# Substitutions in a minibinder against a Streptomyces ATP-binding protein

The target is an ATP-binding protein from Streptomyces, possibly a single domain of it.

Target sequence: MTISDAASPLSTFGLQTTTARQGTAVLPGIPGVENSIEFRLGPGYAPAQSIRRARGFAIMMLPTLLAGAPNANVVEEVVLTVLTELVDVTARHRASIDLSGRISHDGDHVLITIGEMDQPLPDPEEEPGLFLVRRLTDEIGQYRGDEAGHVTWVSVPVRSKE

Starting binder sequence: SEAEREGAEFEAEARALLAAGATFVEGVFPFDDPDDDERIDAYLSAGRSLMFDYGVSVVIDFDRRTIRIPVYR

Modelled complex:
Amino acid sequence: MTISDAASPLSTFGLQTTTARQGTAVLPGIPGVENSIEFRLGPGYAPAQSIRRARGFAIMMLPTLLAGAPNANVVEEVVLTVLTELVDVTARHRASIDLSGRISHDGDHVLITIGEMDQPLPDPEEEPGLFLVRRLTDEIGQYRGDEAGHVTWVSVPVRSKE
Amino acid sequence: SEAEREGAEFEAEARALLAAGATFVEGVFPFDDPDDDERIDAYLSAGRSLMFDYGVSVVIDFDRRTIRIPVYR
Repeated sequence: MTISDAASPLSTFGLQTTTARQGTAVLPGIPGVENSIEFRLGPGYAPAQSIRRARGFAIMMLPTLLAGAPNANVVEEVVLTVLTELVDVTARHRASIDLSGRISHDGDHVLITIGEMDQPLPDPEEEPGLFLVRRLTDEIGQYRGDEAGHVTWVSVPVRSKE
Repeated sequence: SEAEREGAEFEAEARALLAAGATFVEGVFPFDDPDDDERIDAYLSAGRSLMFDYGVSVVIDFDRRTIRIPVYR
């Protein structure tokens, strides 16, 4: 067990993060990679329960994830709204045993990924919440995930558009 | 409460491991009721504090009842 771990995080982390030693000694992350928060929900969570858990998780964690960002409070509300709609549609169209969500921040945008769905993202005429998602985000897309379903990603700008 | 004590113990243990250079910490919140919101909140509060102090990511798995602090995601 320990031998297999010799090639794992211990060896890799020593290579990438050393330059941030002084003011960021407590920040062991890879340079250029921002922190993220993730949740997983198994099949026992109906859509409404999935929304409740995802929202509760995000409400607790977003203030810290977005600390220092301009307009953090506004961005939090947008992210919660978008997350709610994406979790709802994904939970009603699960492709995988687990519904997984990840939220990260690169300084200019918040990236939300939710998956996997058993179909392409529906048209907004079928799913009105997706009009709201498209209005609140810069970009929206899908790609095929590890379980051959669809992973939805959206980008929420941290700065107000003009 | 017992949930608050559990969260505080996880947090203290995780801080010690992170200070010692660990690249992965895992807490398991074993409970019989999958809707134990108080315990989930206590562990998330610990994860939030670790994220603020150490700049780490936080992963919660509601089915496995785990909270994970991967250093390199």

All structures and changes in binding described here are computed predictions, and none has been confirmed by measurement.

Candidate 1. After the binder substitutions Asp35 to Gly and Met51 to Ala, the model shows a loss in affinity relative to the starting design. Asp35, in a loop, forms salt bridges with target Arg52 and Arg53, which glycine cannot replace. Met51, on the second helix, rests against target Ile37, Thr64 and Leu65, whereas the short alanine only grazes target Met61 and Thr64. Either loss could account for the result, and the starting design stays.

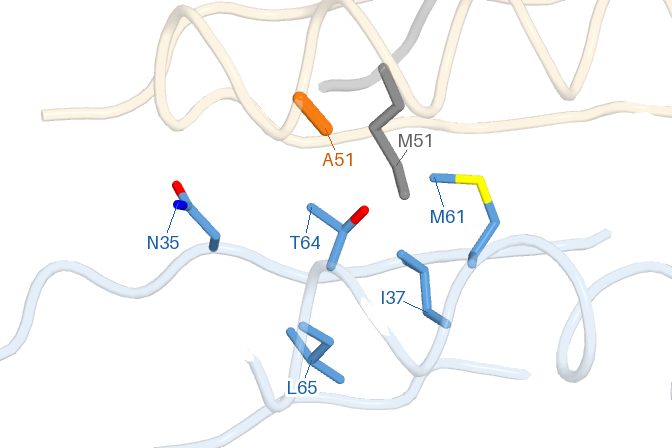
Met51 to Ala, with the old side chain gray, the new one orange, and target Asn35, Ile37, Met61, Thr64 and Leu65 blue. Each close-up shows one of several predicted models, with close polar atoms joined by dashes; the text counts only contacts that most of the models share.

Candidate 2. For Asp61 to Trp with Arg73 to Lys, predicted binding is much lower. Strand position 61 lies against target Arg40 with either side chain, and tryptophan removes a like-charge approach to target Asp98. Position 73 makes no lasting contact in either form. The pose shifts, but these contacts do not explain so large a drop. Neither substitution is kept.

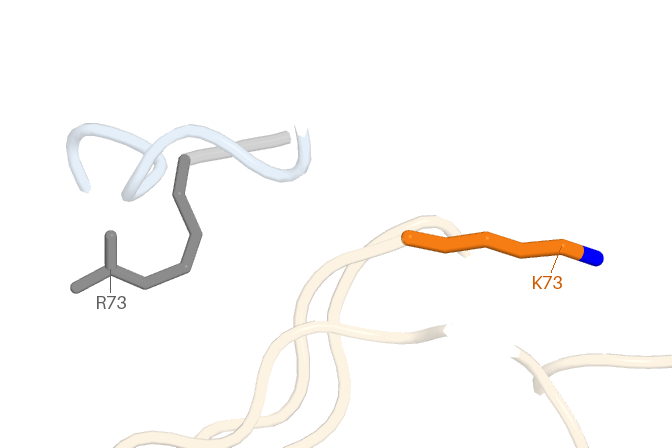
Arg73 to Lys, with the old binder laid onto the new pose and no target residue near enough to draw.

Candidate 3. Should the binder carry Asp41 to Val, Phe62 to Glu and Arg73 to Tyr, its affinity is expected to fall. Position 41 still touches target Met60, and position 73 stays free. In place of the loop residue Phe62, glutamate keeps the contacts with target Leu41, Tyr45 and Arg53, adding a hydrogen bond to the tyrosine and a salt bridge to the arginine. Burying a charge may cost more than those bonds return, though binder Asp37 also loses its salt bridge to target Arg52. The starting design remains.

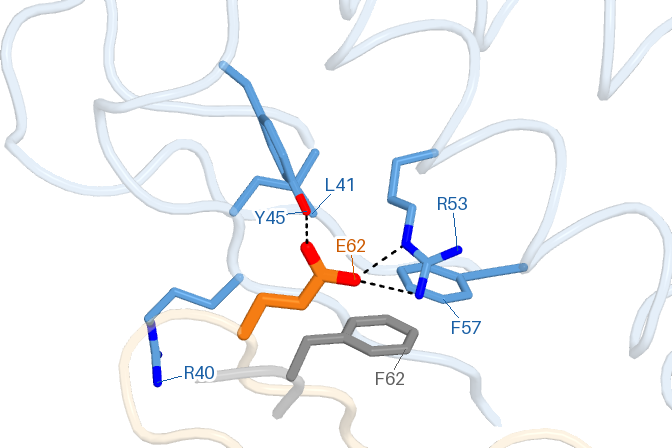
Phe62 to Glu beside target Arg40, Leu41, Tyr45, Arg53 and Phe57, with the old binder laid onto the new pose.

Candidate 4. Think of Glu6 to Asp, Phe52 to His and Gly55 to Asn as a predicted upgrade to binding. His52 keeps phenylalanine's contact with target Thr64 and adds a hydrogen bond, a sensible pairing of a polar ring with a hydroxyl-bearing residue. Asp6 only brushes target Thr18, and Asn55 has no stable partner. As the pose shifts, binder Leu17 and Ala22 reach the target loop from Ala20 to Gln22. No single substitution can take the credit, and all three carry forward as the best design so far.

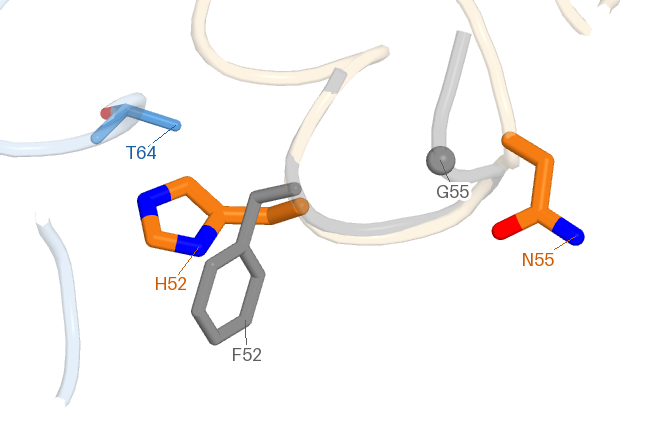
Phe52 to His and Gly55 to Asn, with target Thr64 drawn and the old binder laid onto the new pose.

Candidate 5. Following Arg48 to Pro and Val58 to Ser, the modelled complex shows essentially unchanged binding against the best design so far. Proline gives up the helical arginine's hydrogen bond to the backbone of target Met60 but still meets target Met61 and Thr64. Ser58 loses valine's contact with target Met61 while preserving the strand's backbone bonds to target Ser36 and Glu38. New contacts, including binder Pro34 against target Arg53, may compensate. The pair is not retained.

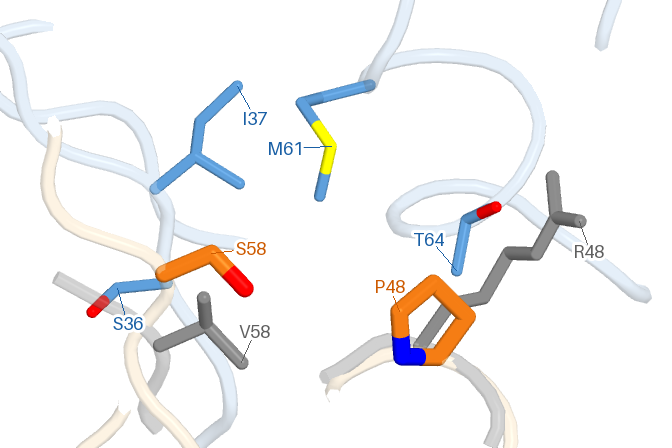
Val58 to Ser and Arg48 to Pro near target Ser36, Ile37, Met61 and Thr64, with the old binder laid onto the new pose.

Candidate 6. Taken as a pair, Pro30 to Ala and Pro70 to Arg may well give tighter predicted binding than the best design so far. Pro30 touches target Gln16 and Pro70 skims target Leu27, yet neither replacement holds a contact, so direct interactions do not explain the gain. Both positions lie in strands, where proline restricts the backbone and lacks an amide hydrogen. Removing the prolines may let the sheet form more regularly, and the binder does adopt a different pose. Both substitutions join the best design so far.

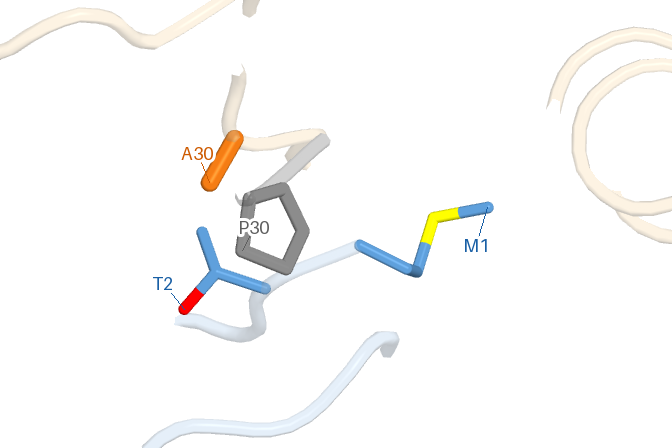
Pro30 to Ala, with target Met1 and Thr2 drawn and the old binder laid onto the new pose.

Candidate 7. After Asp6 to Ile, Phe24 to Val and Phe29 to Leu, the binder shows rough parity in predicted affinity with the best design so far. Positions 6 and 29 both let go of target Gln22. Val24, in the first strand, keeps the backbone pairing with target Leu27 but no longer reaches target Pro28. These contacts appear dispensable, and the substitutions are set aside.

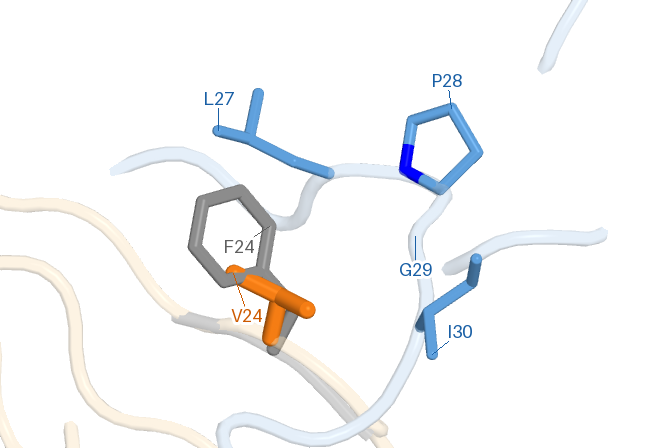
Phe24 to Val beside target Leu27, Pro28, Gly29 and Ile30.

Candidate 8. For Val58 to Met, Ile60 to Val and Phe62 to Lys, computed binding is far lower. The backbone bonds from these positions to the target strand survive, but the side chains fit differently. Met58 loses target Phe57, and the shorter Val60 loses target Phe39. Lys62 puts a positive charge close to target Arg53. Thinner hydrophobic packing and repulsion are both plausible causes, and the best design so far stands.

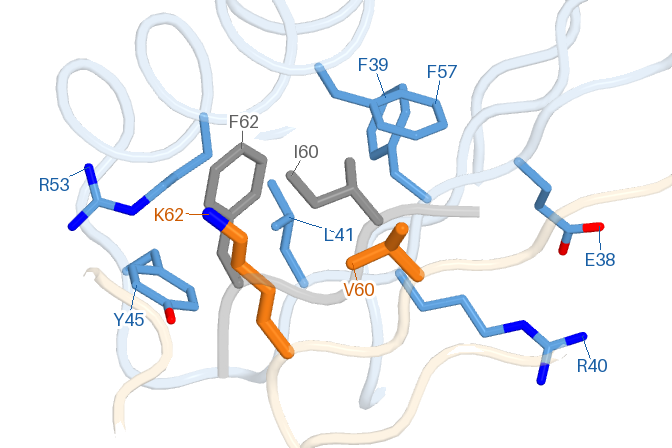
Phe62 to Lys and Ile60 to Val among target Glu38, Phe39, Arg40, Leu41, Tyr45, Arg53 and Phe57.

Candidate 9. Should the binder carry Ala22 to Leu, Glu26 to Asp and Tyr54 to Phe, its predicted affinity holds about steady. Leu22 leaves target Val26, and Asp26 loses both the backbone pairing with target Ala25 and the contact with target Leu27. Position 54 grazes target Asn35 with or without its hydroxyl. The area around the binder's first strand again seems forgiving. Nothing is carried forward.

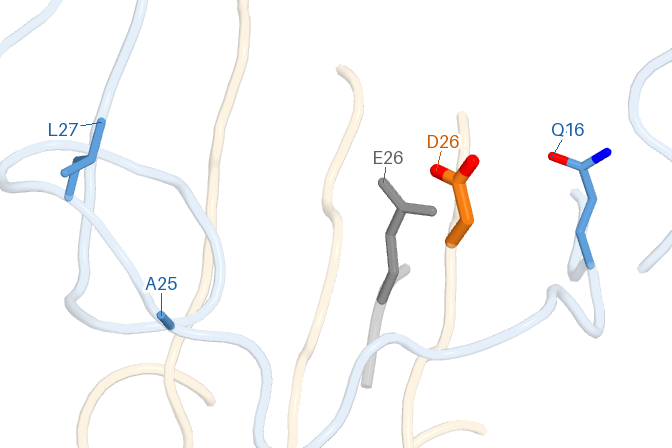
Glu26 to Asp with target Gln16, Ala25 and Leu27.

Candidate 10. Think of Phe24 to Leu with Ala30 to Arg as neutral for modelled binding. Leu24 still rests on target Leu27 but gives up the backbone pairing and the ring's reach to target Pro28 and Gly29. Arg30 gains only faint contact with target Thr19, Ala20 and Gln22. An aromatic ring at position 24 seems unnecessary, and the pair is not adopted.

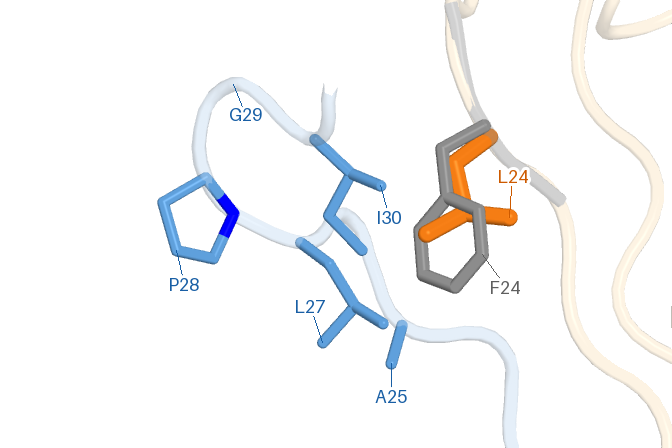
Phe24 to Leu with target Ala25, Leu27, Pro28, Gly29 and Ile30.

Candidate 11. Following Phe29 to Leu, Met51 to Ser and Phe62 to Trp, the complex shows impaired binding in the prediction. Ser51 keeps target Thr64 but loses methionine's contacts with target Asn35 and Met61, and neighboring binder Arg48 slips off target Met61 and Thr64. Trp62 keeps phenylalanine's partners, although its bulk may fit less well. Leu29, which leaves target Gln22, was tolerated in candidate 7, so suspicion falls on positions 51 and 62. All three are dropped.

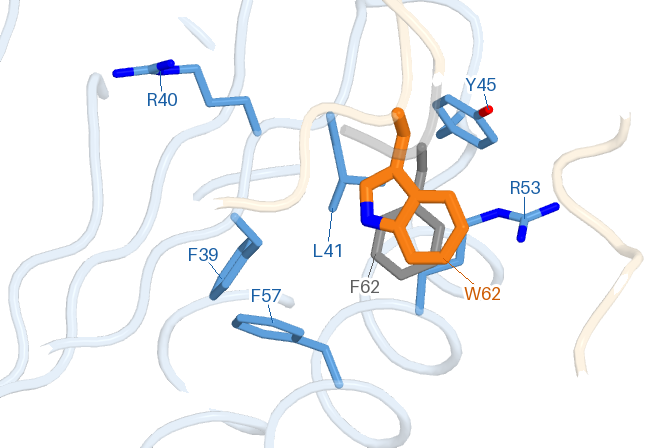
Phe62 to Trp among target Phe39, Arg40, Leu41, Tyr45, Arg53 and Phe57.

Candidate 12. Taken together, Phe24 to Trp and Val59 to Ile may well leave the binder holding the target about as tightly as the best design so far, by prediction. Trp24 abandons target Leu27 through Gly29 for glancing contacts with target Thr12, Gly14 and Ala25. Ile59 lies against target Glu38 just as valine does, as suits a swap between similar branched residues. Neither is kept.

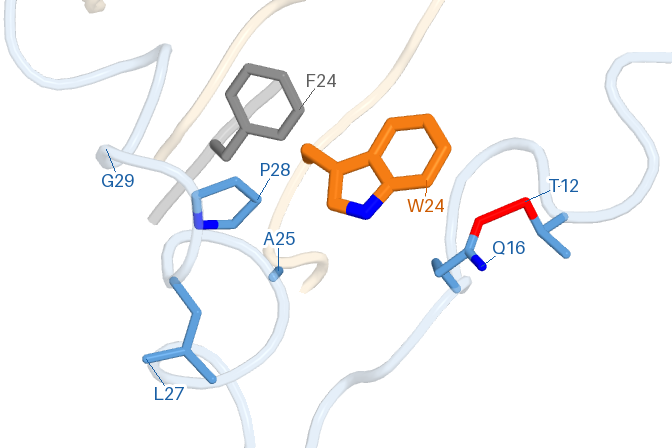
Phe24 to Trp with target Thr12, Gln16, Ala25, Leu27, Pro28 and Gly29.

Candidate 13. After Phe24 to Asn, Tyr43 to Phe and Tyr72 to Met, computed affinity is on a par with the best design so far. Asn24 has no lasting contact, Met72 loses tyrosine's contact with target Ile30, and position 43 stays clear of the target. Since both aromatic contacts can go, the target loop from Leu27 to Ile30 probably contributes little. The design stays as it is.

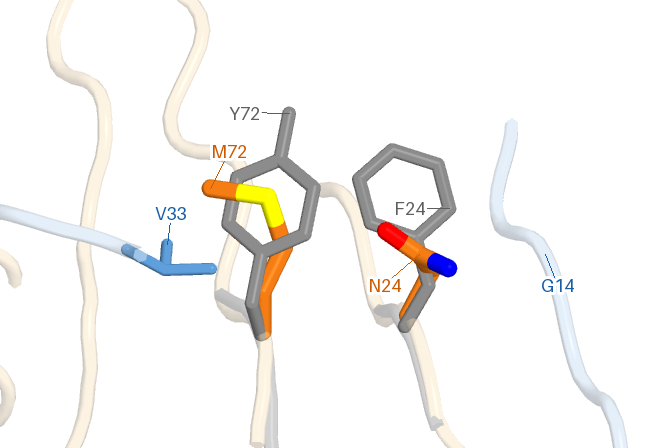
Phe24 to Asn and Tyr72 to Met, with target Gly14 and Val33 drawn and the old binder laid onto the new pose.

Candidate 14. For Glu13 to Thr with Thr23 to Met, predicted binding is steady. On the first helix, Thr13 trades glutamate's hydrogen bond to target Thr24 for contact with target Leu15. The longer Met23 settles against target Arg21 and Leu27, where threonine makes only light contact. The exchange brings no evident benefit and is not retained.

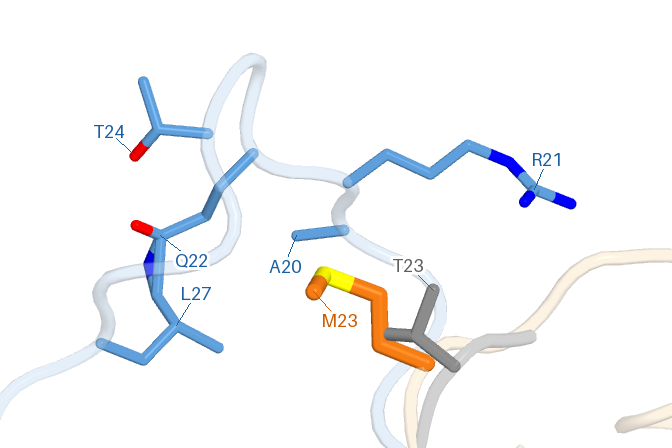
Thr23 to Met near target Ala20, Arg21, Gln22, Thr24 and Leu27, with the old binder laid onto the new pose.

Candidate 15. Should the binder carry Glu13 to Ala, Glu26 to Leu and Phe62 to Leu, its modelled affinity falls. Ala13 and Leu26 lose their target contacts, but similar losses were tolerated in candidates 14 and 9. Leu62 keeps target Leu41 and meets target Phe57, while giving up target Tyr45 and Arg53. Binder Leu44 also loses target Phe57 and Met61. The missing ring at position 62 is the likeliest cause, though it is not isolated. The substitutions are discarded.

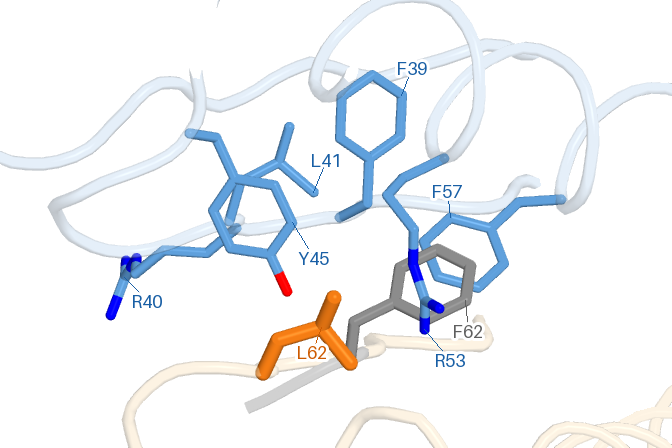
Phe62 to Leu among target Phe39, Arg40, Leu41, Tyr45, Arg53 and Phe57.

Candidate 16. Think of Asp6 to Ile with Phe24 to Tyr as making little difference to predicted binding. Ile6 moves from target Gln22 to Leu15, and Tyr24 switches its backbone pairing from target Leu27 to Arg21. This stretch of the target seems able to lie against the binder in several comparable ways. Neither substitution carries forward.

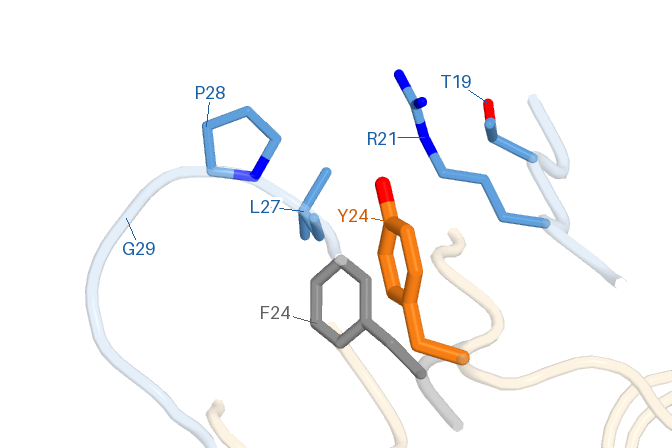
Phe24 to Tyr with target Thr19, Arg21, Leu27, Pro28 and Gly29.

The best design overall is candidate 6, which combines Glu6 to Asp, Pro30 to Ala, Phe52 to His, Gly55 to Asn and Pro70 to Arg. It is predicted to bind far better than the start, with a confidently modelled interface. In its pose, Asn55 rests against target Val33 and Glu34, while His52 no longer shows the bond to target Thr64.

Final binder sequence: SEAERDGAEFEAEARALLAAGATFVEGVFAFDDPDDDERIDAYLSAGRSLMHDYNVSVVIDFDRRTIRIRVYR

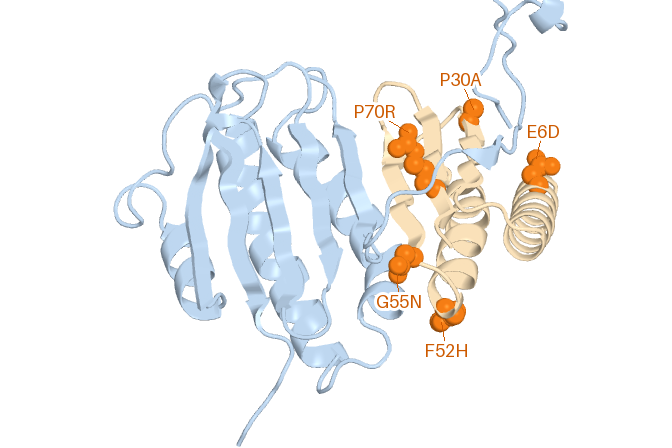
The final complex, with the target pale blue, the binder pale orange, and side chains that differ from the start as orange spheres.

The predictions favor a binder that pairs its backbone at positions 56, 58, 60 and 62 with target Ser36, Glu38 and Arg40, and lays hydrophobic side chains over the adjacent target helix. Ile60 covers target Phe39 and Phe57, Leu44 covers target Phe57, Met60 and Met61, and the long Met51 reaches target Met61 and Thr64. Phenylalanine appears to suit position 62, against target Leu41, Tyr45 and Arg53, and acidic Asp35 complements that same arginine.

The predictions disfavor candidates that shorten Met51, put a charged, larger or nonaromatic residue at 62, or pair tryptophan at 61 with lysine at 73. They also favor strand positions 30 and 70 free of proline. Each preference is inferred from substitutions made in groups. Binder position 24 accepts varied side chains, and reworking contacts with the target stretch from Gln22 to Ile30 shows little predicted benefit once those prolines are gone.